# Mutational analysis of a nanobody interface with a DUF3010 family protein

The target is a DUF3010 family protein from Saprospirales.

Target sequence: MKVCGIDLKGNDAVLVCLEGNIDDHHLIIEEVRKIKLGDALDQKSVIEFSENIKSFLEENEFDAVGIKARATKGRFAGGSVSFKMEGIIQTSSAAVEVIHAATIKAALKSLDTSAISSQIKAYQSDAYLAAAYLLKPKK

Starting nanobody, numbered sequentially along the chain: QVQLQESGGGLVQAGGSLRLSCKASGITVSSYNMTWYRQAPGKERELVALITTLGFTLTVDSVKGRFTISRDNVQNTVYLEMNNLKPEDTAVYYCNARIRGSKERYWGQGTQVTVSS

Here is the predicted structure of the unmutated complex.
């Protein structure tokens, strides 16, 4: 199974891509760690992000794509730009799921993350967990 | 009837440069997402660079700043300009054409790039 996990931070779509299953998987496409939305108030920058992220997701033919959800309000709410990026990604032809952080945490309680975590940047950790969630069998 | 013909590969010393060409017939390159892939012996085919129908580009980190994808709509050709080549760039390079959102894609036959130390 080939999956892409996404964590939307500031103006970045942070990516971790995996191939395998929950018990035996490895990084793929590890040299594309994030795709940036430049100036969120600039139409050309928004179009560039949209074309780049959608083309990346569709070109690589992921079986599933997962975005870590963020709160819409409160102290820990996601920034407004992150929701703009989320909406754009949801318009791709890839199978995109927005996944609650609590759902990811609950599903992955017993996952040993040490092997993959040593191969990615620290800022990719939540994107990895979103990707790993997608590798779990659905009930 | 769709054909993609890669050319411009060859043997080059480390630090050298090559320009790959992908000449298309049966399609118009500006109507497709055009991608360069490469495959080294014993490895999976990997993305190198992509140019979208609107002309935006994406390159992988290992070649960023060294490789540039471009398009010439008059000659119906896509290029990969490769500079400061390294032995790890040794691979067969493939051109690919795809309509965004479609599973239909066209591949060229590939061109060999060999970088000697």
């Amino acid at each position: 199974m080939k999956v892409c996990g996404i964590d939307l931070k500031g103006n970045d779509a942070v990516l971790v891509c995996l191939e395998g299953n929950i018990d035996d998987h490895h990084l793929i496409i590890e040299e594309v760690r994030k795709i940036k939305l430049g100036d969120a108030l600039d139409q050309k920058s928004v179009i560039e992000f949209s074309e780049n992220i959608k083309s990346f997701l569709e070109e690589n033919e992921f079986d599933a794509v997962g975005i870590k959800a963020r709160a819409t309000k409160g102290r820990f709410a996601g920034g407004s730009v992150s929701f703009k990026m989320e909406g754009i990604i949801q318009t791709s032809s890839a199978a995109v799921e927005v996944i609650h952080a609590a759902t990811i945490k609950a599903a992955l309680k017993s996952l040993d993350t040490s092997a993959i975590s040593s191969q990615i940047k620290a800022y990719q950790s939540d994107a990895y967990l979103a990707a790993a969630y997608l590798l779990k069998p659905k009930k | 009837q769709v054909q993609l013909q890669e050319s411009g590969g060859g043997l080059v010393q480390a630090g050298g440069s090559l320009r790959l060409s992908c000449k298309a017939s049966g399609i118009t390159v500006s109507s497709y997402n055009m991608t360069w892939y490469r495959q080294a012996p014993g490895k999976e085919r990997e993305l190198v660079a992509l140019i979208t129908t609107l002309g935006f580009t994406l390159t992988v980190d290992s070649v960023k700043g060294r490789f540039t994808i471009s398009r010439d709509n008059v000659q119906n050709t896509v290029y990969l300009e490769m500079n400061n080549l390294k032995p790890e760039d040794t691979a067969v390079y493939y051109c690919n054409a795809r309509i965004r959102g479609s599973k239909e894609r066209y591949w060229g036959q590939g061109t060999q790039v060999t970088v000697s130390s």

Every structure and binding effect described here is computed rather than measured.

## CDR2 and the CDR3 glycine

Next to the starting nanobody, the T52→D + L54→Q + R98→N + G101→Y variant is predicted to bind far worse. It has no reliable bound structure. Originally, binder T52 and L54 rest against target E51, R98 forms a salt bridge with target E61, and the G101 backbone hydrogen-bonds to target E58. Adding a negative charge and removing a positive one plausibly suits this acidic surface poorly.

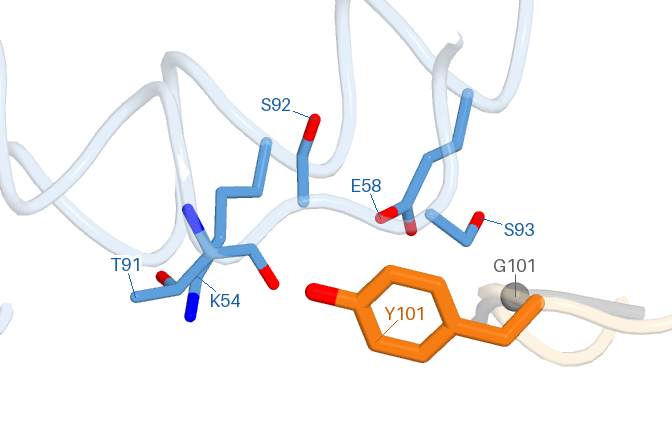
G101→Y laid onto the earlier pose near target K54, E58 and S92, with the old side chain gray, the new one orange and target residues blue. Only one of the repeated predictions is pictured each time, with dashes for its possible hydrogen bonds; only those that persist from model to model count as bonds in the text.

T35→V + L50→T + F56→R + G101→Y renders the binder much less sticky in the model. Again the complex is poorly defined. The design shortens L50, which touches target S55, and gives up the binder's F56 ring, which lies along target K44, I47, E48 and E51. Lost nonpolar surface may contribute, although no mutation is tested alone.

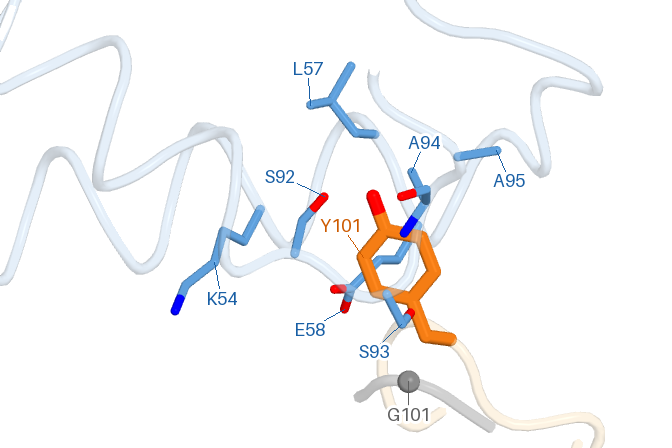
G101→Y superimposed on the earlier pose, beside target K54, L57 and E58.

What F56→L + G101→R produces is far weaker predicted binding. No dependable pose emerges. Leucine keeps binder position 56 hydrophobic but lacks the ring's broad face. Arginine might seem a partner for target E58, yet G101 makes that bond through its backbone, which any side chain could disturb.

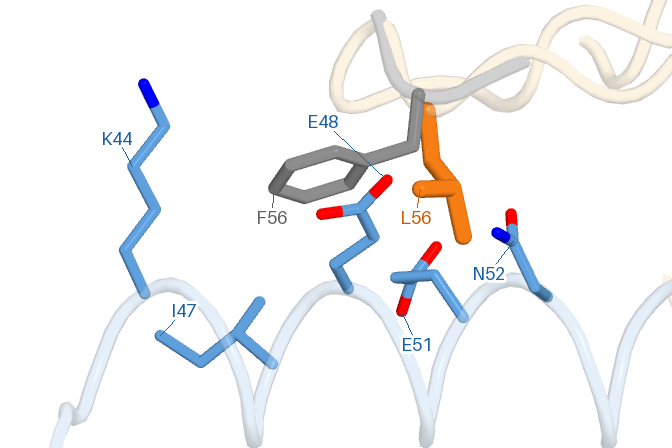
F56→L placed on the earlier pose, with target K44, I47, E48 and E51.

L50→Y + T53→K + L58→Y + G101→E yields a binder expected to grip less firmly than the running best. Its placement is uncertain. Binder L50 and L58 meet target S55 and F56 respectively, where tyrosines may be too bulky, while T53 only grazes target E51. The new glutamate could also be repelled by target E58.

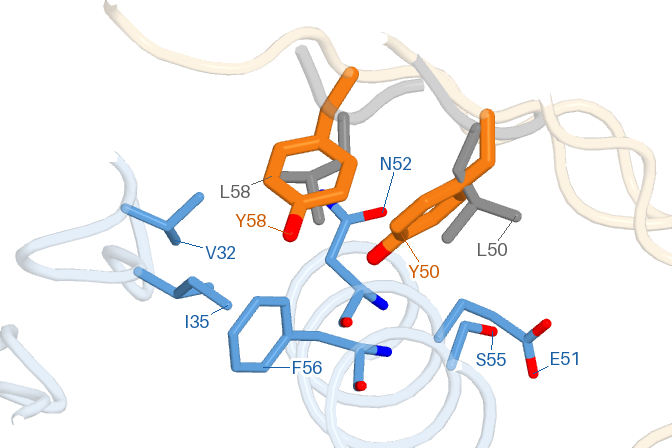
L58→Y and L50→Y laid onto the earlier pose near target V32, S55 and F56.

Against the running best, the L54→Y + G101→L variant is predicted to bind worse. The model cannot place it reliably, so whether tyrosine preserves the contact of binder L54 with target E51 is unknown. Aromatic, basic, acidic and aliphatic replacements of G101 have all accompanied losses, suggesting a need for glycine's small size or flexibility. The starting nanobody remains the running best.

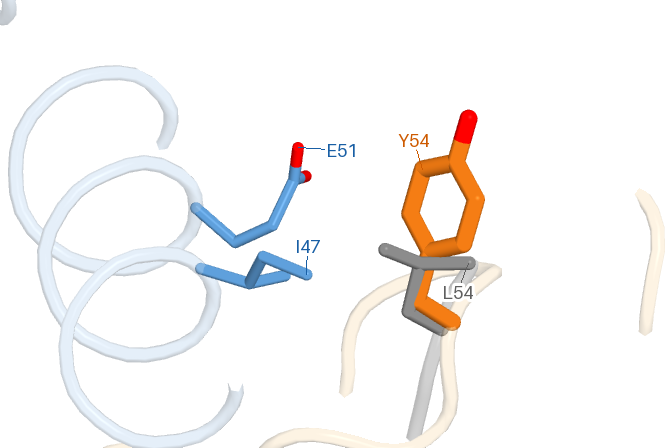
L54→Y beside target I47 and E51.

## Along the target's helical face

V29→I + T52→N makes the binder stickier in the model, and both mutations are carried forward. Where threonine simply touched target E51, the binder's N52 hydrogen-bonds to the E51 backbone and to target N52 and S55. An amide both donates and accepts hydrogen bonds, which suits this polar patch. The binder's F56 now meets target I35, N52 and F56, and framework D61 gains a bond to the target's E30 backbone, although binder Y37 loses its bond to target E59. Binder residue 29 makes no lasting contact in either form, so asparagine is the likelier, though unproven, source of the gain.

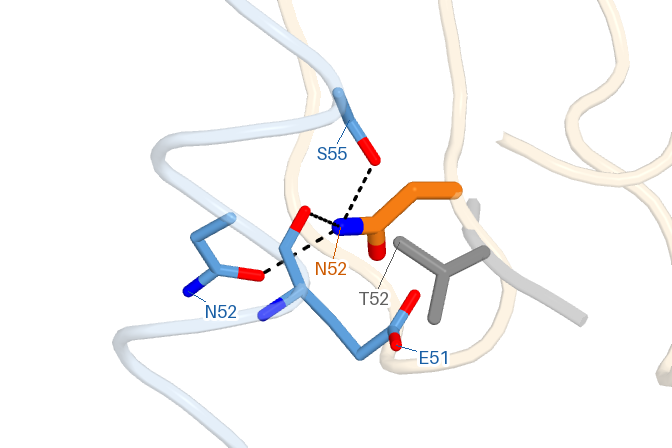
T52→N among target E51, N52 and S55.

The result of N33→G + F56→M is much weaker computed binding. No trustworthy complex is obtained. Glycine cannot reproduce the hydrogen bond from the CDR1 asparagine to target S55, and flexible methionine may cover target I35 and F56 less well than a rigid ring.

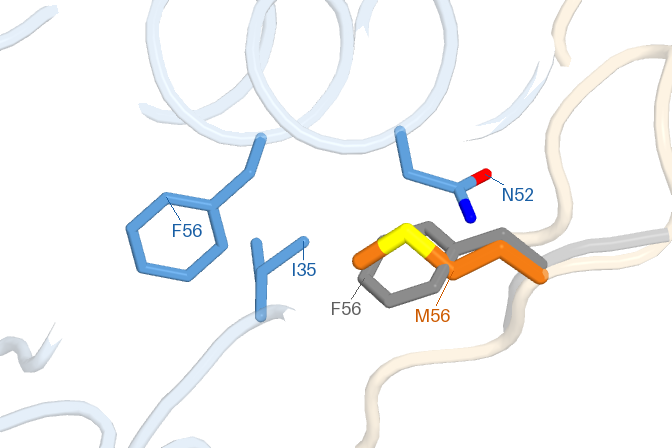
F56→M with target I35, N52 and F56.

T59→D + R105→N gives a binder predicted to hold the target far less firmly than the running best. Its pose is unresolved. Binder T59 has a backbone hydrogen bond to target E31, and aspartate would bring a like charge near that glutamate. Asparagine, meanwhile, cannot replace the salt bridges from binder R105 to target E59 and E61.

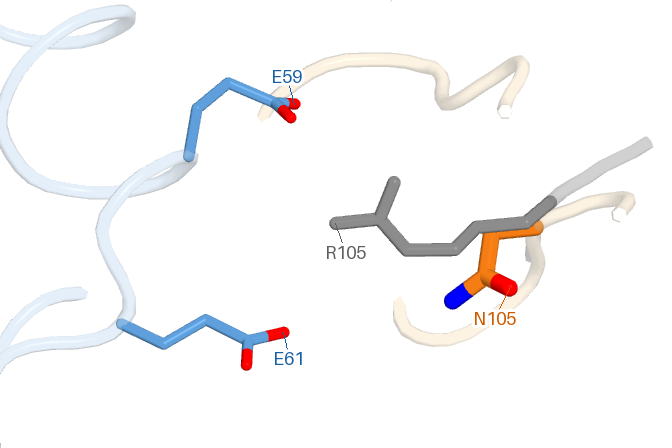
R105→N near target E59 and E61.

Next to the running best, the L54→M + F56→Y variant is predicted to bind better, and it becomes the new running best. Binder M54 lies against target E48 and E51, as leucine did. Y56 keeps an aromatic ring against target N52 but no longer reaches target I35 or F56, and binder D61 loses some contact with target E30. These contacts do not explain the gain.

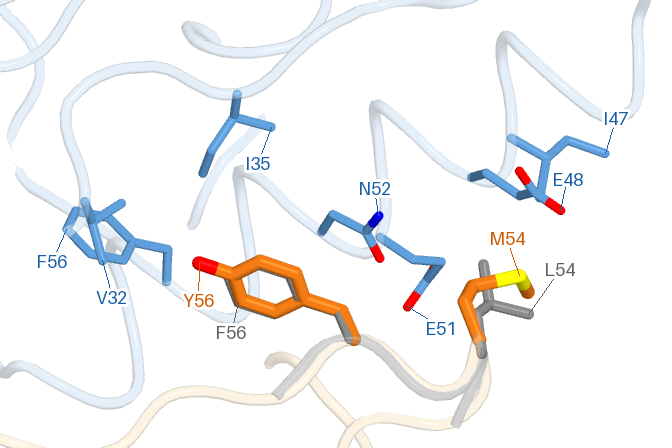
L54→M and F56→Y with target I35, E48, E51, N52 and F56.

## Binder position 52 and the CDR3 arginines

N52→Y + L58→T + R100→S + R105→E leaves the binder far less sticky in the prediction. No bound arrangement is well supported. The design removes the hydrogen-bonding amide, makes the contact with target F56 more polar, and deletes the arginine that bridges target E51 and E58. It also reverses the charge facing target E59, so several causes are plausible.

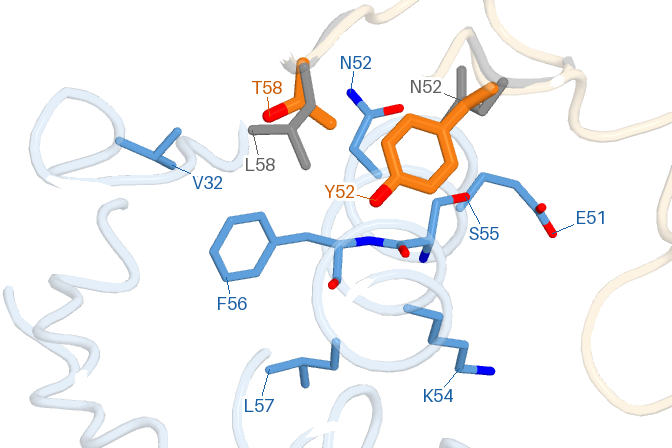
N52→Y and L58→T superimposed on the earlier pose near target E51, N52, S55 and F56.

What N52→D + R105→I produces is much weaker modelled binding. The pose is again uncertain. Aspartate has asparagine's shape but cannot donate a hydrogen bond to the backbone carbonyl of target E51, and isoleucine cannot maintain the salt bridge to target E59.

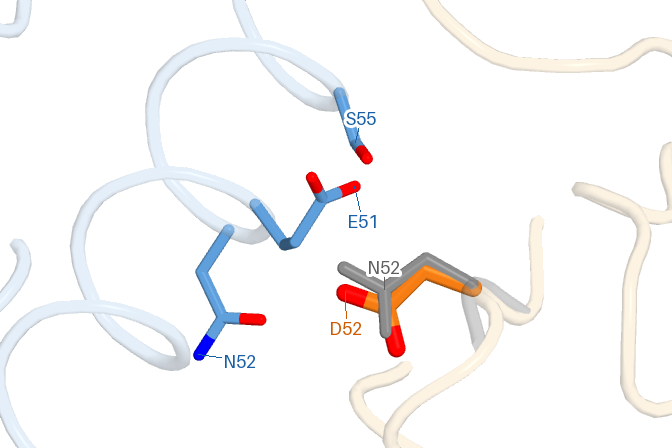
N52→D laid onto the earlier pose with target E51, N52 and S55.

N52→K + T59→R yields a binder expected to grip far less firmly than the running best. It cannot be positioned with confidence. Binder T59 only brushes target E31 at this stage, whereas the binder's N52 anchors a compact hydrogen-bond network that lysine may be too long to join. Positive charge alone is evidently insufficient, even against an acidic target.

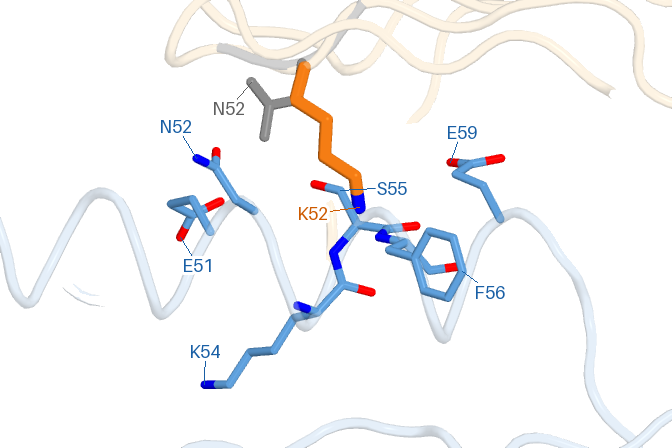
N52→K placed on the earlier pose among target E51, N52, S55 and E59.

Compared with the running best, the M54→V + R105→H variant is predicted to bind far worse. Valine still touches target E48 and E51, but histidine, shorter than arginine and mostly neutral, loses the salt bridge to target E59 and makes no stable contact. Binder L50 and N52 also pack less closely against target S55. The missing bridge is a likely cause, though valine may contribute.

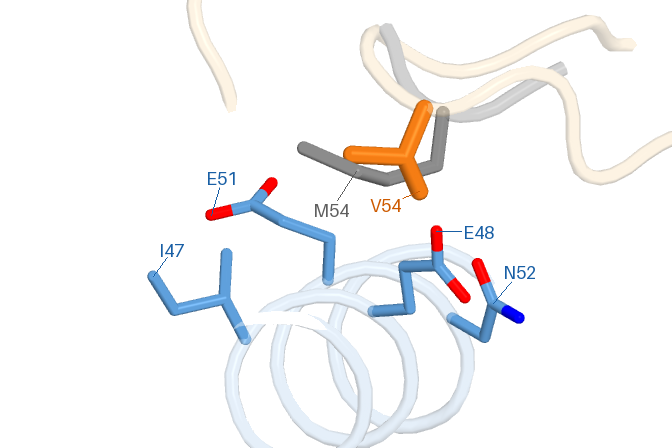
M54→V with target I47, E48, E51 and N52.

## Around target S55 and E59

T35→V + R98→Y renders the binder much less sticky in the model. Binder residue 35 loses contact with target E59, and Y98 exchanges arginine's salt bridge to E59 for a hydrogen bond and close contact. Binder Y37 regains its bond to E59, but N33 loses its bond to target S55, from which binder L50 and N52 also loosen. Neutral bonds to the glutamate apparently do not offset these losses.

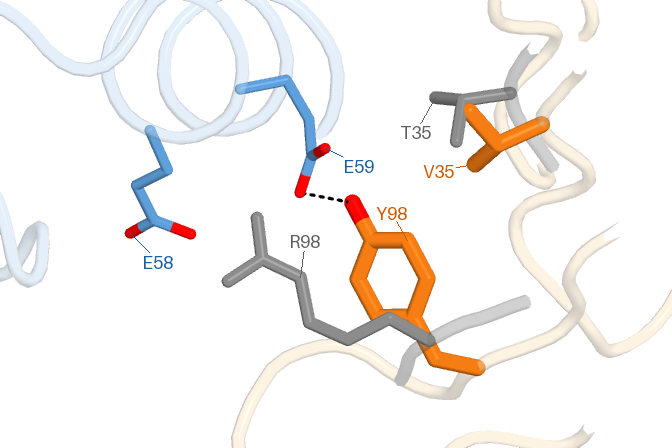
R98→Y and T35→V near target E58 and E59.

N33→D + N52→T leads to far weaker predicted binding. Binder D33 keeps the hydrogen bond to target S55, but threonine gives up asparagine's network and merely touches target E51. The nanobody shifts, bringing its E46 near the like-charged target E31 and breaking the contacts of binder M54 with target E48 and binder Y56 with target N52. This is consistent with the amide at binder position 52 helping to fix the pose.

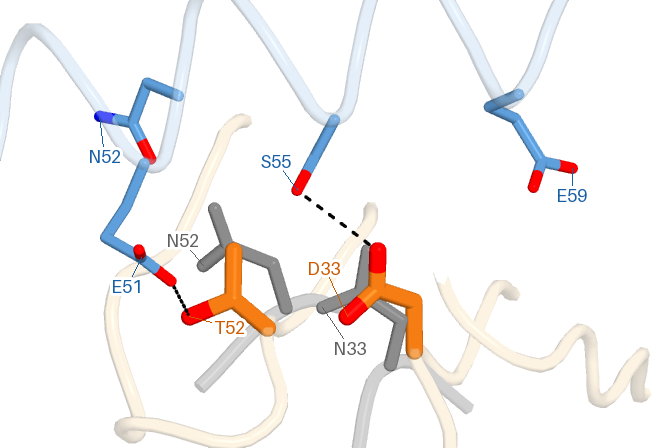
N52→T and N33→D with target E51, N52, S55 and E59.

L50→F + Y56→R + T59→I + R98→V gives a binder predicted to grip much less firmly than the running best. There is no reliable complex to inspect. Phenylalanine may crowd the site that binder L50 occupies against target S55 and E59, while the design also sacrifices the ring facing target N52 and the salt bridge from binder R98 to E59.

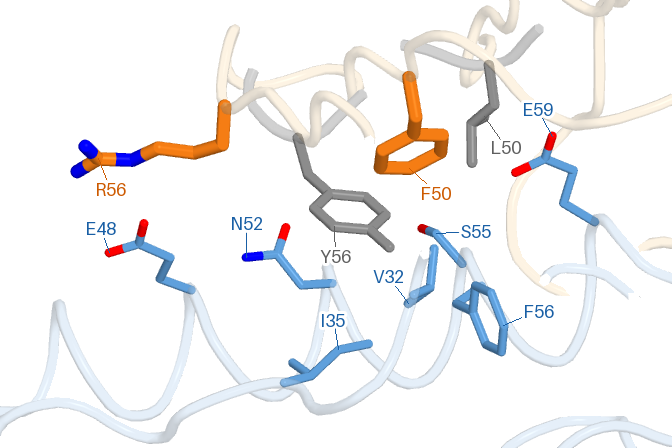
Y56→R and L50→F laid onto the earlier pose near target N52, S55, F56 and E59.

Next to the running best, the N33→S + Y56→E + R98→Y + R100→S variant is expected to bind far worse. Its pose remains undefined. Losing both arginines removes salt bridges to target E51, E58 and E59, and glutamate replaces an aromatic ring with further negative charge. Serine may also be too short to reach target S55.

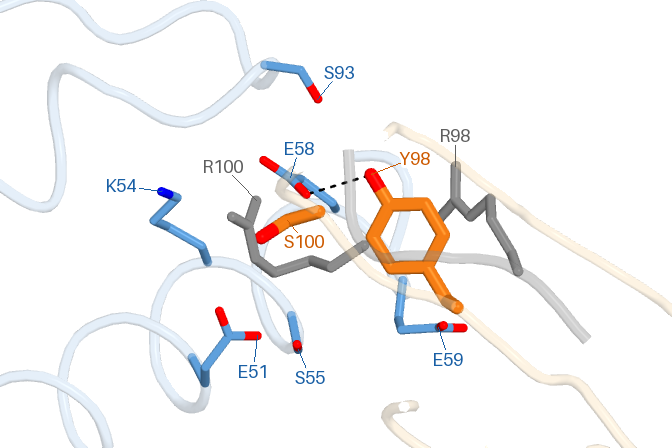
R100→S and R98→Y superimposed on the earlier pose with target E51, K54, E58 and E59.

## CDR2 side chains facing target V32, I35 and E48

S31→L + M54→R + Y56→F + L58→V makes the binder stickier in the prediction, and all four mutations are retained. The restored phenylalanine again reaches target I35 and F56 as well as N52, and binder V58 touches target V32 in addition to F56, extending the hydrophobic contact. Binder R54 lies against target E48 and E51, where its charge may help, although no salt bridge appears. Framework L47 and D61 gain contacts with target N60 and I28 respectively, while binder L50 leaves target S55. Binder residue 31 has no persistent contact before or after, and no single mutation can be credited.

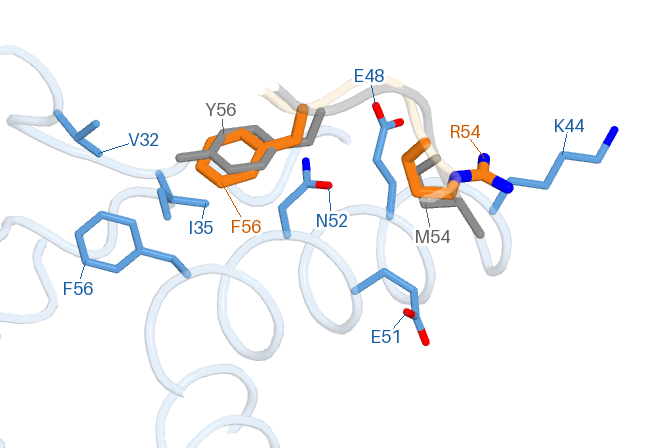
M54→R and Y56→F with target I35, E48, E51, N52 and F56.

## What the target asks of a binder

The best design overall carries V29→I + S31→L + T52→N + L54→R + L58→V. Its modelled interface is well defined, and it is predicted to bind far better than the starting nanobody.

Final sequence: QVQLQESGGGLVQAGGSLRLSCKASGITISLYNMTWYRQAPGKERELVALINTRGFTVTVDSVKGRFTISRDNVQNTVYLEMNNLKPEDTAVYYCNARIRGSKERYWGQGTQVTVSS

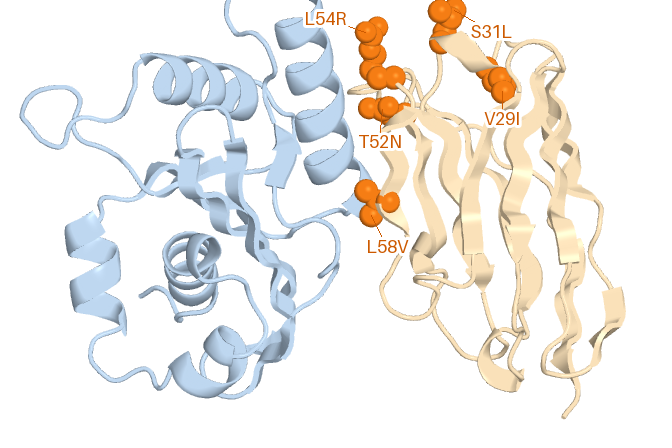
The whole final complex, with the target pale blue, the binder pale orange and side chains that differ from the start as orange spheres.

The predictions favor three kinds of contact. The first is neutral hydrogen bonding to the target's helical face, with asparagine at binder position 52 engaging target E51, N52 and S55, and binder N33 also bonding to S55. The second is hydrophobic contact around target V32, I35 and F56, made by phenylalanine at binder position 56 and an aliphatic residue, valine or leucine, at 58. Tyrosine also serves at 56, though with fewer contacts. The third is charge pairing, with binder R98, R100 and R105 bridging to target E51, E58, E59 and E61.

Around these, the predictions favor glycine at binder position 101, leucine at 50, and leucine, methionine or arginine at 54. Binder T59 and D61 secure the target loop from I28 to E31 with hydrogen bonds.

They disfavor replacing the CDR3 arginines or glycine, removing the ring at 56, placing charged or bulky residues at 52, and adding acidic residues opposite the target's glutamates. Because every design changes several residues at once, these preferences are inferences from recurring patterns.